Reading side-chain changes in a minibinder against a tetratricopeptide repeat protein

The target is a tetratricopeptide repeat protein from Lysinibacillus, or possibly one domain of it. The site is mostly helical and mixes hydrophobic, polar and charged side chains.

Target sequence: MVVKQMNEQVQQVNDLFLSGQVKESYQLAKEILGNDTAIAEEAYQVIQQHVAMLEANGYANMPQPTDDKAKQSKERTDGSYPERDVLAAYIGSQDDEQFGKVVDELLAGPIEAQANAYYTMAEYYVLAKEQDKASVQYAEAIKLQPNKALYWGAFAQFLNRHEGSPYLALRLIEEAILLDGMNPRWHYIQGNIFFQLVAATKNLSYLPALEEAWEKAKKRCTAKQISLKLDLEKSKDLLAQWKKQML

Starting minibinder, 94 residues: ESQIDQIREIYREIIRENPDAKLVGARPFEYDGYAVGAFLLREGGKLTILVIVVDPDGNLVDLVTIDDPDLEDIDFGDLDEYEIIDFVLEEVLD

Structure prediction before any mutation:
């Protein structure tokens, strides 16, 4: 029999999380770990990773979506990008002291510039292979500008690409889609996260959601979004290859 | 040395030969194991994007300058990585 069985406690933690009850999911996971119950080692590790990931990413301070005031920022017209001076300063600076001074100045600035500085520091830390630091910076950017879909989507993409929790990544990408659901990139990333889940759990019930997400991405792509369309087709080929090997 | 450190050093070498260019913004990102640095430069009244691509070992594999009149109308900070890559594709295929 090829029936996949999910541990009941893991399923309860996941169901709460996927329904948006993040606090309840976290509390249940902590109770399971704290009760010293005899559960399957694989289930214990999944729940332990769930708790560790939520704590590492500042779950208690994870903001809820608000009005999207970030869309008004398109009225900047001077070609200056003050919120990006962190990365420009790093690239152009002579030493770490000079770089740190510019970062300190930006983090004392307006809230939009602070949020962008945290976001661009996260992207820097991804390339610098400082994955724990990257997660913290993405979370700080989201706290400061919770209505900017880019920060939610970039964090989800980071987790998907770097073996982070697919459950947190799903929550984050759902927020990016809620804020900016016509952007095909977010639907593509959502499908990639479902692929990560199928591969990790062998739970084929994620396949319809995966395929729906990638179909939404395809339908939303414009003629000019060539590289995203190419990546989408490559990912579909990888899924087909995975199905041949596993099914 | 990390891929971003290699991009930094390549950028500095290129810009050393062009002291009139002013760095306006920078977008480092990863793409398929490569690291990409996109640098928005203003030279006089004109904007360009310098794109530096290094492989997983830090070796330079591509260097592109994007000279598109639409750059004045684009919020560089809101471009995602796919949009930057598509600018590169248009410039290379042109």
């Amino acid at each position: 029999m090829v029936v996949k069985q999910m541990n009941e406690q893991v399923q309860q933690v996941n169901d709460l999380f996927l329904s948006g009850q993040v606090k309840e999911s976290y509390q249940l996971a902590k109770e399971i770990l704290g009760n010293d119950t005899a559960i399957a080692e694989e289930a214990y590790q999944v729940i332990q990773q769930h708790v560790a990931m939520l704590e590492a990413n500042g779950y208690a301070n994870m903001p809820q979506p608000t009005d999207d005031k970030a869309k008004q920022s398109k009225e900047r017209t001077d070609g200056s990008y003050p919120e990006r001076d962190v990365l420009a300063a790093y690239i152009g600076s002579q030493d770490d002291e000079q770089f740190g001074k510019v970062v300190d100045e930006l983090l004392a600035g307006p809230i939009e510039a602070q949020a962008n500085a945290y976001y661009t520091m996260a992207e820097y830390y991804v390339l610098a292979k400082e994955q724990d630091k990257a997660s913290v910076q993405y979370a700080e950017a989201i706290k400061l500008q919770p209505n900017k879909a880019l920060y939610w989507g970039a964090f989800a993409q980071f987790l998907n690409r770097h073996e982070g929790s697919p459950y947190l990544a799903l929550r984050l990408i759902e927020e990016a889609i809620l804020l900016d659901g016509m952007n095909p990139r977010w639907h593509y990333i959502q499908g990639n996260i479902f692929f990560q889940l199928v591969a990790a759990t062998k739970n084929l019930s994620y396949l319809p959601a995966l395929e729906e997400a990638w179909e939404k991405a395809k339908k939303r792509c414009t003629a000019k979004q060539i590289s995203l369309k190419l990546d989408l087709e490559k990912s579909k080929d990888l899924l087909a290859q995975w199905k041949k090997q596993m099914l | 040395e990390s891929q971003i450190d290699q991009i930094r050093e390549i950028y500095r070498e290129i810009i050393r030969e062009n002291p009139d260019a002013k760095l306006v913004g920078a977008r480092p990102f990863e793409y398929d194991g490569y690291a990409v640095g996109a640098f928005l430069l203003r030279e006089g009244g004109k904007l360009t994007i310098l794109v530096i691509v290094v492989d997983p070992d830090g070796n330079l594999v591509d260097l592109v300058t994007i000279d598109d009149p639409d750059l004045e109308d684009i919020d560089f900070g809101d471009l995602d990585e796919y949009e930057i890559i598509d600018f590169v594709l248009e410039e290379v295929l042109d």

All structures and binding outcomes here come from a computer model, and none is measured. Each mutant is made from, and compared with, the parent, meaning the best design so far. Changes always refer to binder residues.

Is binding lost with D86L+L89M? Yes, predicted binding declines steeply. In the parent's third helix, D86 hydrogen-bonds to the side chain and backbone of target S227, while L89 rests against target I226. Leucine cannot make those bonds, which may explain the decline, but the model cannot place this mutant reliably and the changes are not separated.

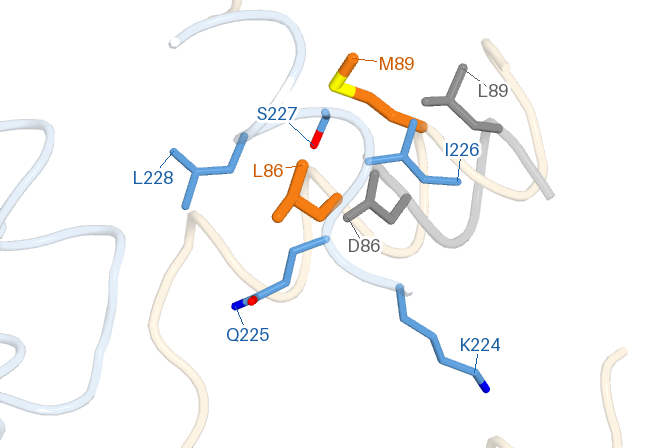
D86L+L89M overlaid on the parent's pose near target Q225, I226 and S227, with old side chains gray, new ones orange and target residues blue. Dashes in these pictures mark polar contacts in a single prediction; the description keeps to bonds found in a majority of the models.

Does F76L+L89R confer improved recognition of the target? No; predicted recognition is about the same, and the parent stays. Loop residue F76 only grazes target Y81, and leucine makes no lasting contact. R89 trades a hydrophobic contact with target I226 for a hydrogen bond to target S227. Position 89 thus seems tolerant, making D86L the likelier problem in the previous mutant.

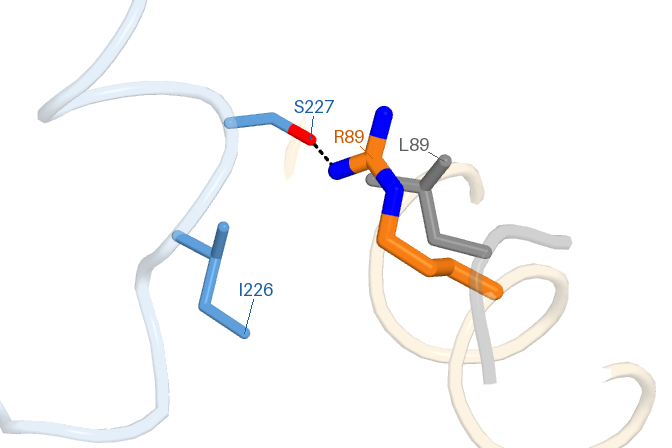
L89R beside target I226 and S227.

Any binding penalty from R8L+Y11F? None; the model predicts a bonus, and this mutant becomes the parent. Both positions lie in the first helix and touch target I91 before and after. L8 gives up arginine's hydrogen bonds to the backbone of target Y90 and S93, and F11 sheds a hydroxyl. Less polar surroundings plausibly suit the greasy I91, though neither change can claim the gain alone. Binder R27 also switches its hydrogen bond from target Y119 to T120.

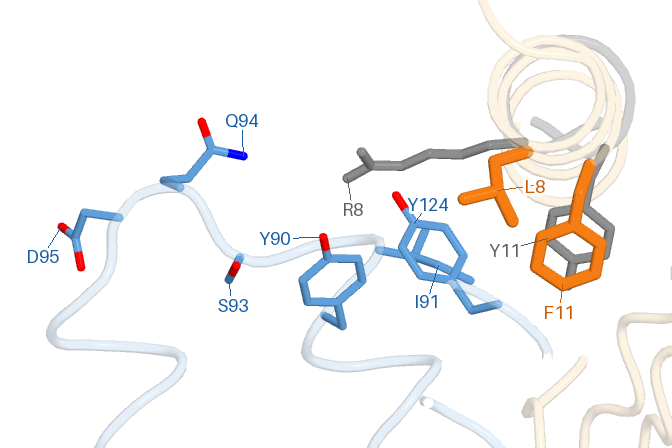
R8L+Y11F with target Y90, I91, S93 and Y124.

Is I4L+G77L something I'd regret ordering, binding-wise? Probably; predicted binding gets worse. In the first helix, I4 nestles against target Y124, L127 and A128, whereas leucine no longer reaches A128. Loop residue G77 makes a backbone hydrogen bond to target N116, which L77 replaces with packing against target E83 and N116. A greasy side chain may be poor compensation beside such polar partners.

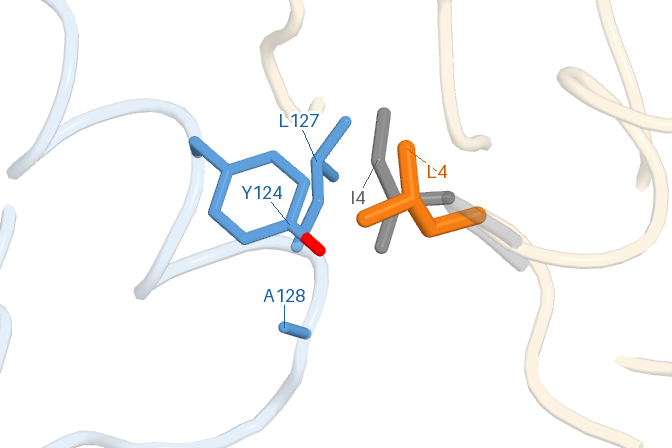
I4L against target Y124, L127 and A128.

Is I4L+V24I favourable or unfavourable for binding? Unfavourable, in the model. Position 24, in the first strand, only brushes target R84 with either side chain. L4 again loses target A128, and in both I4L mutants binder R27 swings back from target T120 to Y119. The repetition suggests that isoleucine's branching fits this patch better, although I4L is never tried alone.

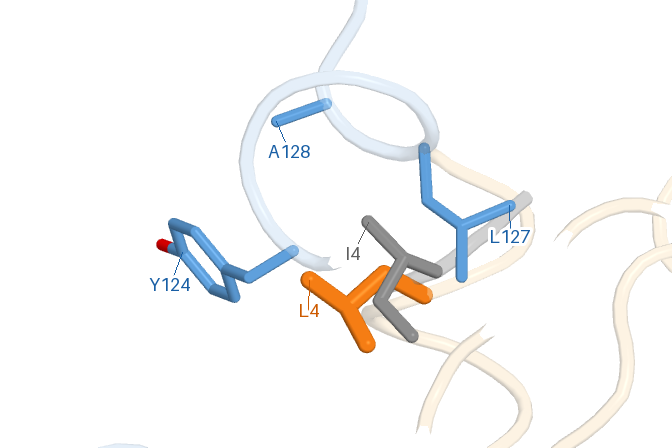
I4L with target Y124, L127 and A128.

Is binding lost with E81R+Y82L? Yes, predicted binding falls sharply, and no dependable bound structure emerges. In the parent's third helix, E81 forms salt bridges with target R161 and R185 and a hydrogen bond with target Q157. Y82 lies against target R185, S227 and L228 and hydrogen-bonds to target D231. Arginine at 81 would face like charges, and leucine at 82 offers neither a ring nor a polar tip, so either could be responsible.

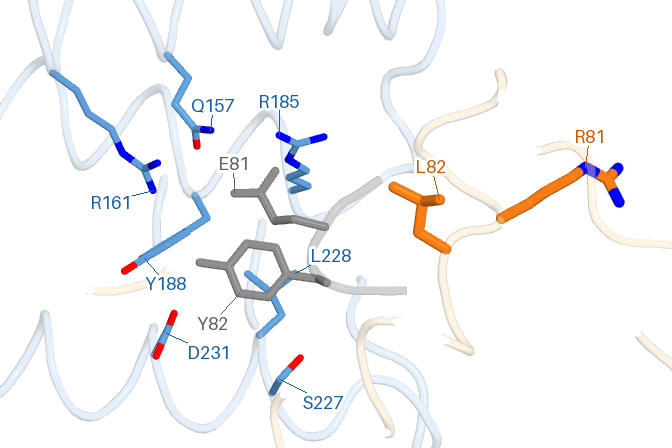
E81R+Y82L overlaid on the parent's pose near target Q157, R161, R185 and D231.

Does Y31N+Y82L confer improved recognition of the target? No, predicted recognition worsens greatly, again without a trustworthy placement. Binder Y31, in the first strand, hydrogen-bonds to target D231, just as Y82 does. Asparagine may be too short to keep that bond, and leucine cannot form it. Y82L is shared with the previous mutant, which casts suspicion on it without clearing either companion.

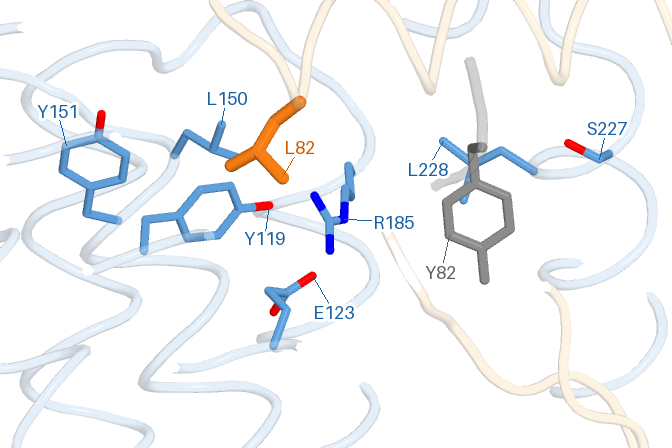
Y82L overlaid on the parent's pose near target R185, S227 and L228.

Any binding penalty from D32L+D80L? Yes, a large predicted penalty, with the binder's position left uncertain. Both aspartates sit in loops and form salt bridges, D32 with target K234 and D80 with target R185. Leucines cannot pair with these positive charges, so at least one of the bridges probably matters.

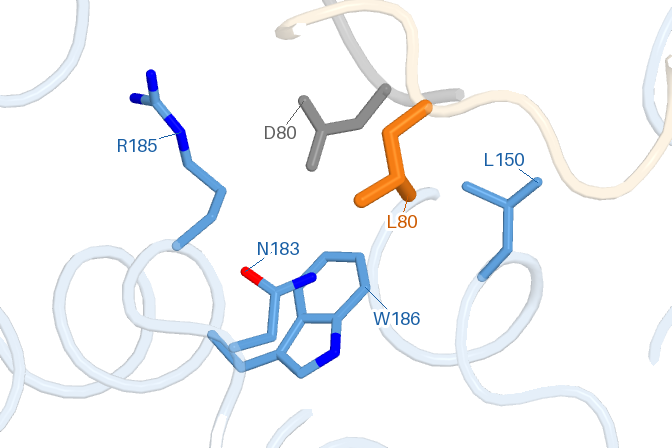
D80L near target L150, N183, R185 and W186.

Is L23I+F29L something I'd regret ordering, binding-wise? Probably; computed binding gets much worse. Both changes are in the first strand. Position 23 shifts its contact from target A88 to R84, while position 29 has only glancing contact before and after. Neighbouring binder E30 loses its salt bridge to target R161 and its hydrogen bond to target H162. These mild-looking changes may disturb how the strand sits, since their own contacts hardly explain so large a drop.

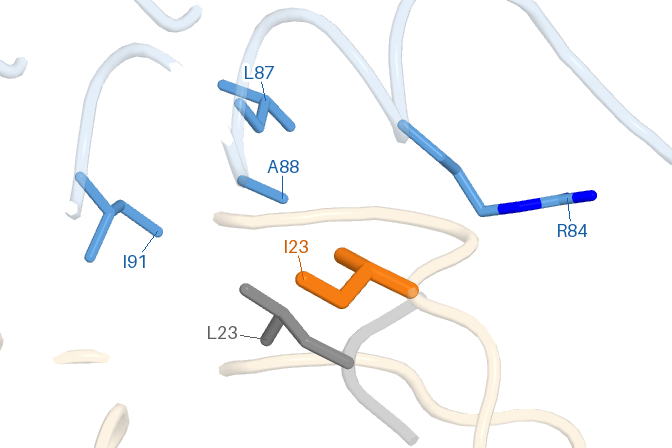
L23I among target R84, L87, A88 and I91.

Is R12M+G25Q favourable or unfavourable for binding? Strongly unfavourable, by prediction. From the first helix, R12 touches target I91 and hydrogen-bonds to its backbone, whereas methionine finds no stable partner. In the first strand, G25 is just within reach of target R84, and glutamine instead meets target Y81. Binder E30 again loses its salt bridge to target R161, so the cost may extend beyond the changed positions.

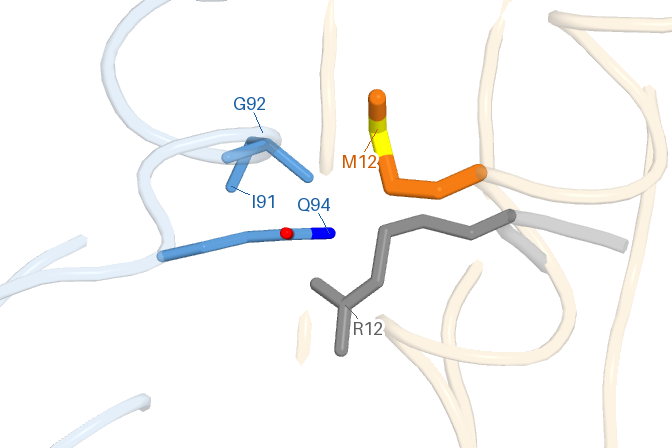
R12M near target I91, G92 and Q94.

Is binding lost with E81Y+Y82W? Yes, binding is predicted to decline. Binder Y81 lacks glutamate's salt bridges and only skims the target. W82 keeps contact with target R185 but moves toward target Q157, W186 and I189, abandoning S227 and D231. Binder D80 also loses its bridge to target R185. Extra aromatic surface apparently does not replace this polar network.

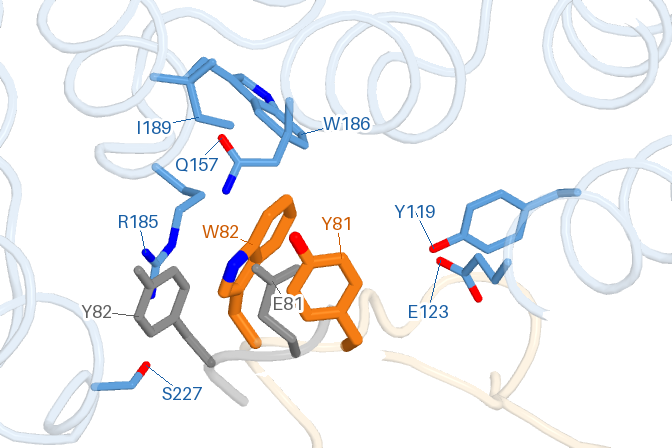
E81Y+Y82W with target Q157, R185, W186, I189 and S227.

Does A26F+Y82H confer improved recognition of the target? Yes, predicted recognition improves, and this mutant becomes the parent. In the first strand, A26 touches target L87, while the larger F26 reaches target I91 and T120. H82 keeps tyrosine's hydrogen bonds to target S227 and D231 and adds one to target R185. A compact polar ring seems to fit where leucine and tryptophan may not, though the gain could come from either change.

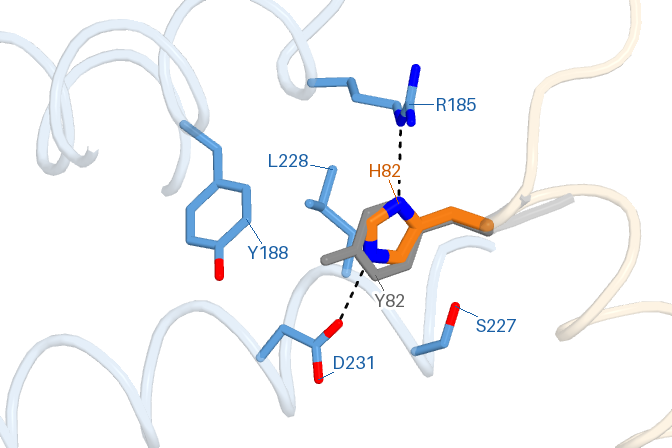
Y82H with target R185, S227, L228 and D231.

Any binding penalty from L8F+G77L? Yes, the model predicts a penalty. F8 leaves target I91 for Y124. L77 again replaces the backbone hydrogen bond to target N116 with simple contact. Glycine can adopt loop shapes that leucine resists, which might explain why both G77L mutants lose that bond.

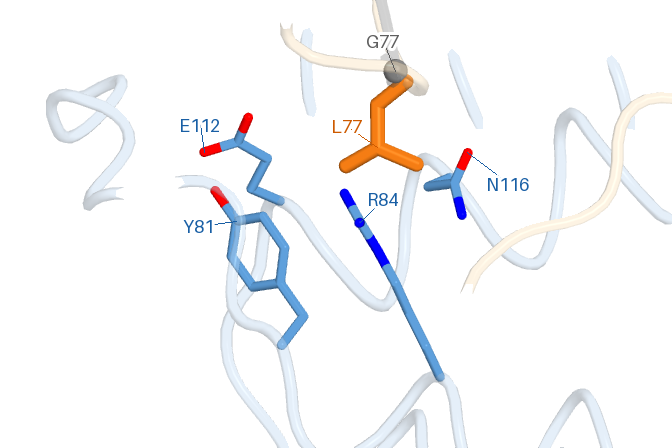
G77L near target Y81, R84, E112 and N116.

Is L8F+D94S something I'd regret ordering, binding-wise? Not really; predicted binding is essentially unchanged, and the parent stays. Here F8 touches both target I91 and Y124, while binder F26 loses target T120. The binder's last residue makes no persistent contact as aspartate or serine. L8F therefore looks tolerable, which points to G77L as the likelier cost in the previous mutant.

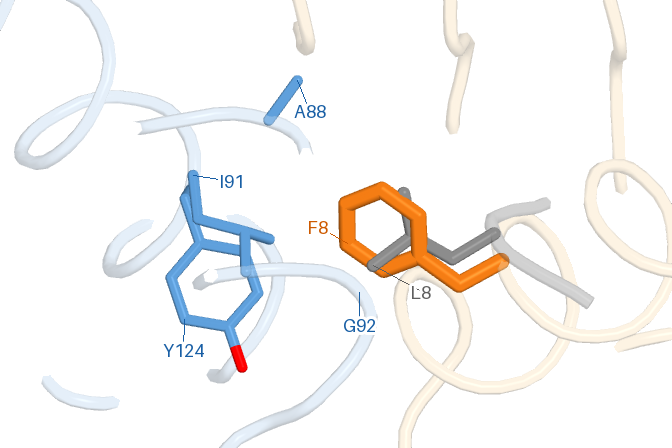
L8F with target A88, I91, G92 and Y124.

The best design overall carries R8L+Y11F+A26F+Y82H. It is predicted to bind better than the start, and its modelled interface is confident.

Final sequence: ESQIDQILEIFREIIRENPDAKLVGFRPFEYDGYAVGAFLLREGGKLTILVIVVDPDGNLVDLVTIDDPDLEDIDFGDLDEHEIIDFVLEEVLD

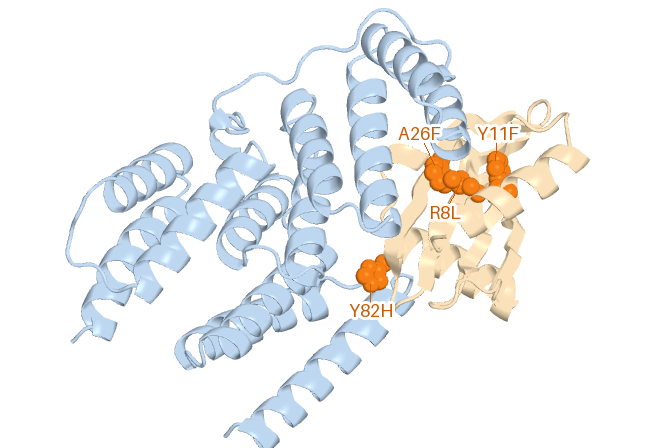
The whole final complex, with the target pale blue, the binder pale orange and side chains that differ from the start as orange spheres.

The predictions favour a binder that covers the target's hydrophobic patch and answers its charges. On the hydrophobic side, they favour isoleucine at binder position 4 against target Y124, L127 and A128, leucine or phenylalanine at 8 and phenylalanine at 26 against target I91, and leucine at 23 against target A88. F11 arrives with an improvement but is not among the final contacts. Binder R12 supplies a nearby hydrogen bond to the target's backbone.

On the polar side, they favour acidic binder residues at 30, 80 and 81 facing target R161 and R185, and at 32 facing target K234. Binder Y31 and a polar ring at 82, histidine in the best design, hold target D231. Binder D86 bonds to target S227, and G77 to target N116.

The changes to avoid are hydrophobic or positive replacements for those acids, leucine at 4, 77 or 82, tryptophan at 82, and changes that pull binder E30 away from target R161. Binder positions 76, 89 and 94 look more forgiving. Because every mutant carries a pair of changes, these preferences remain inferences.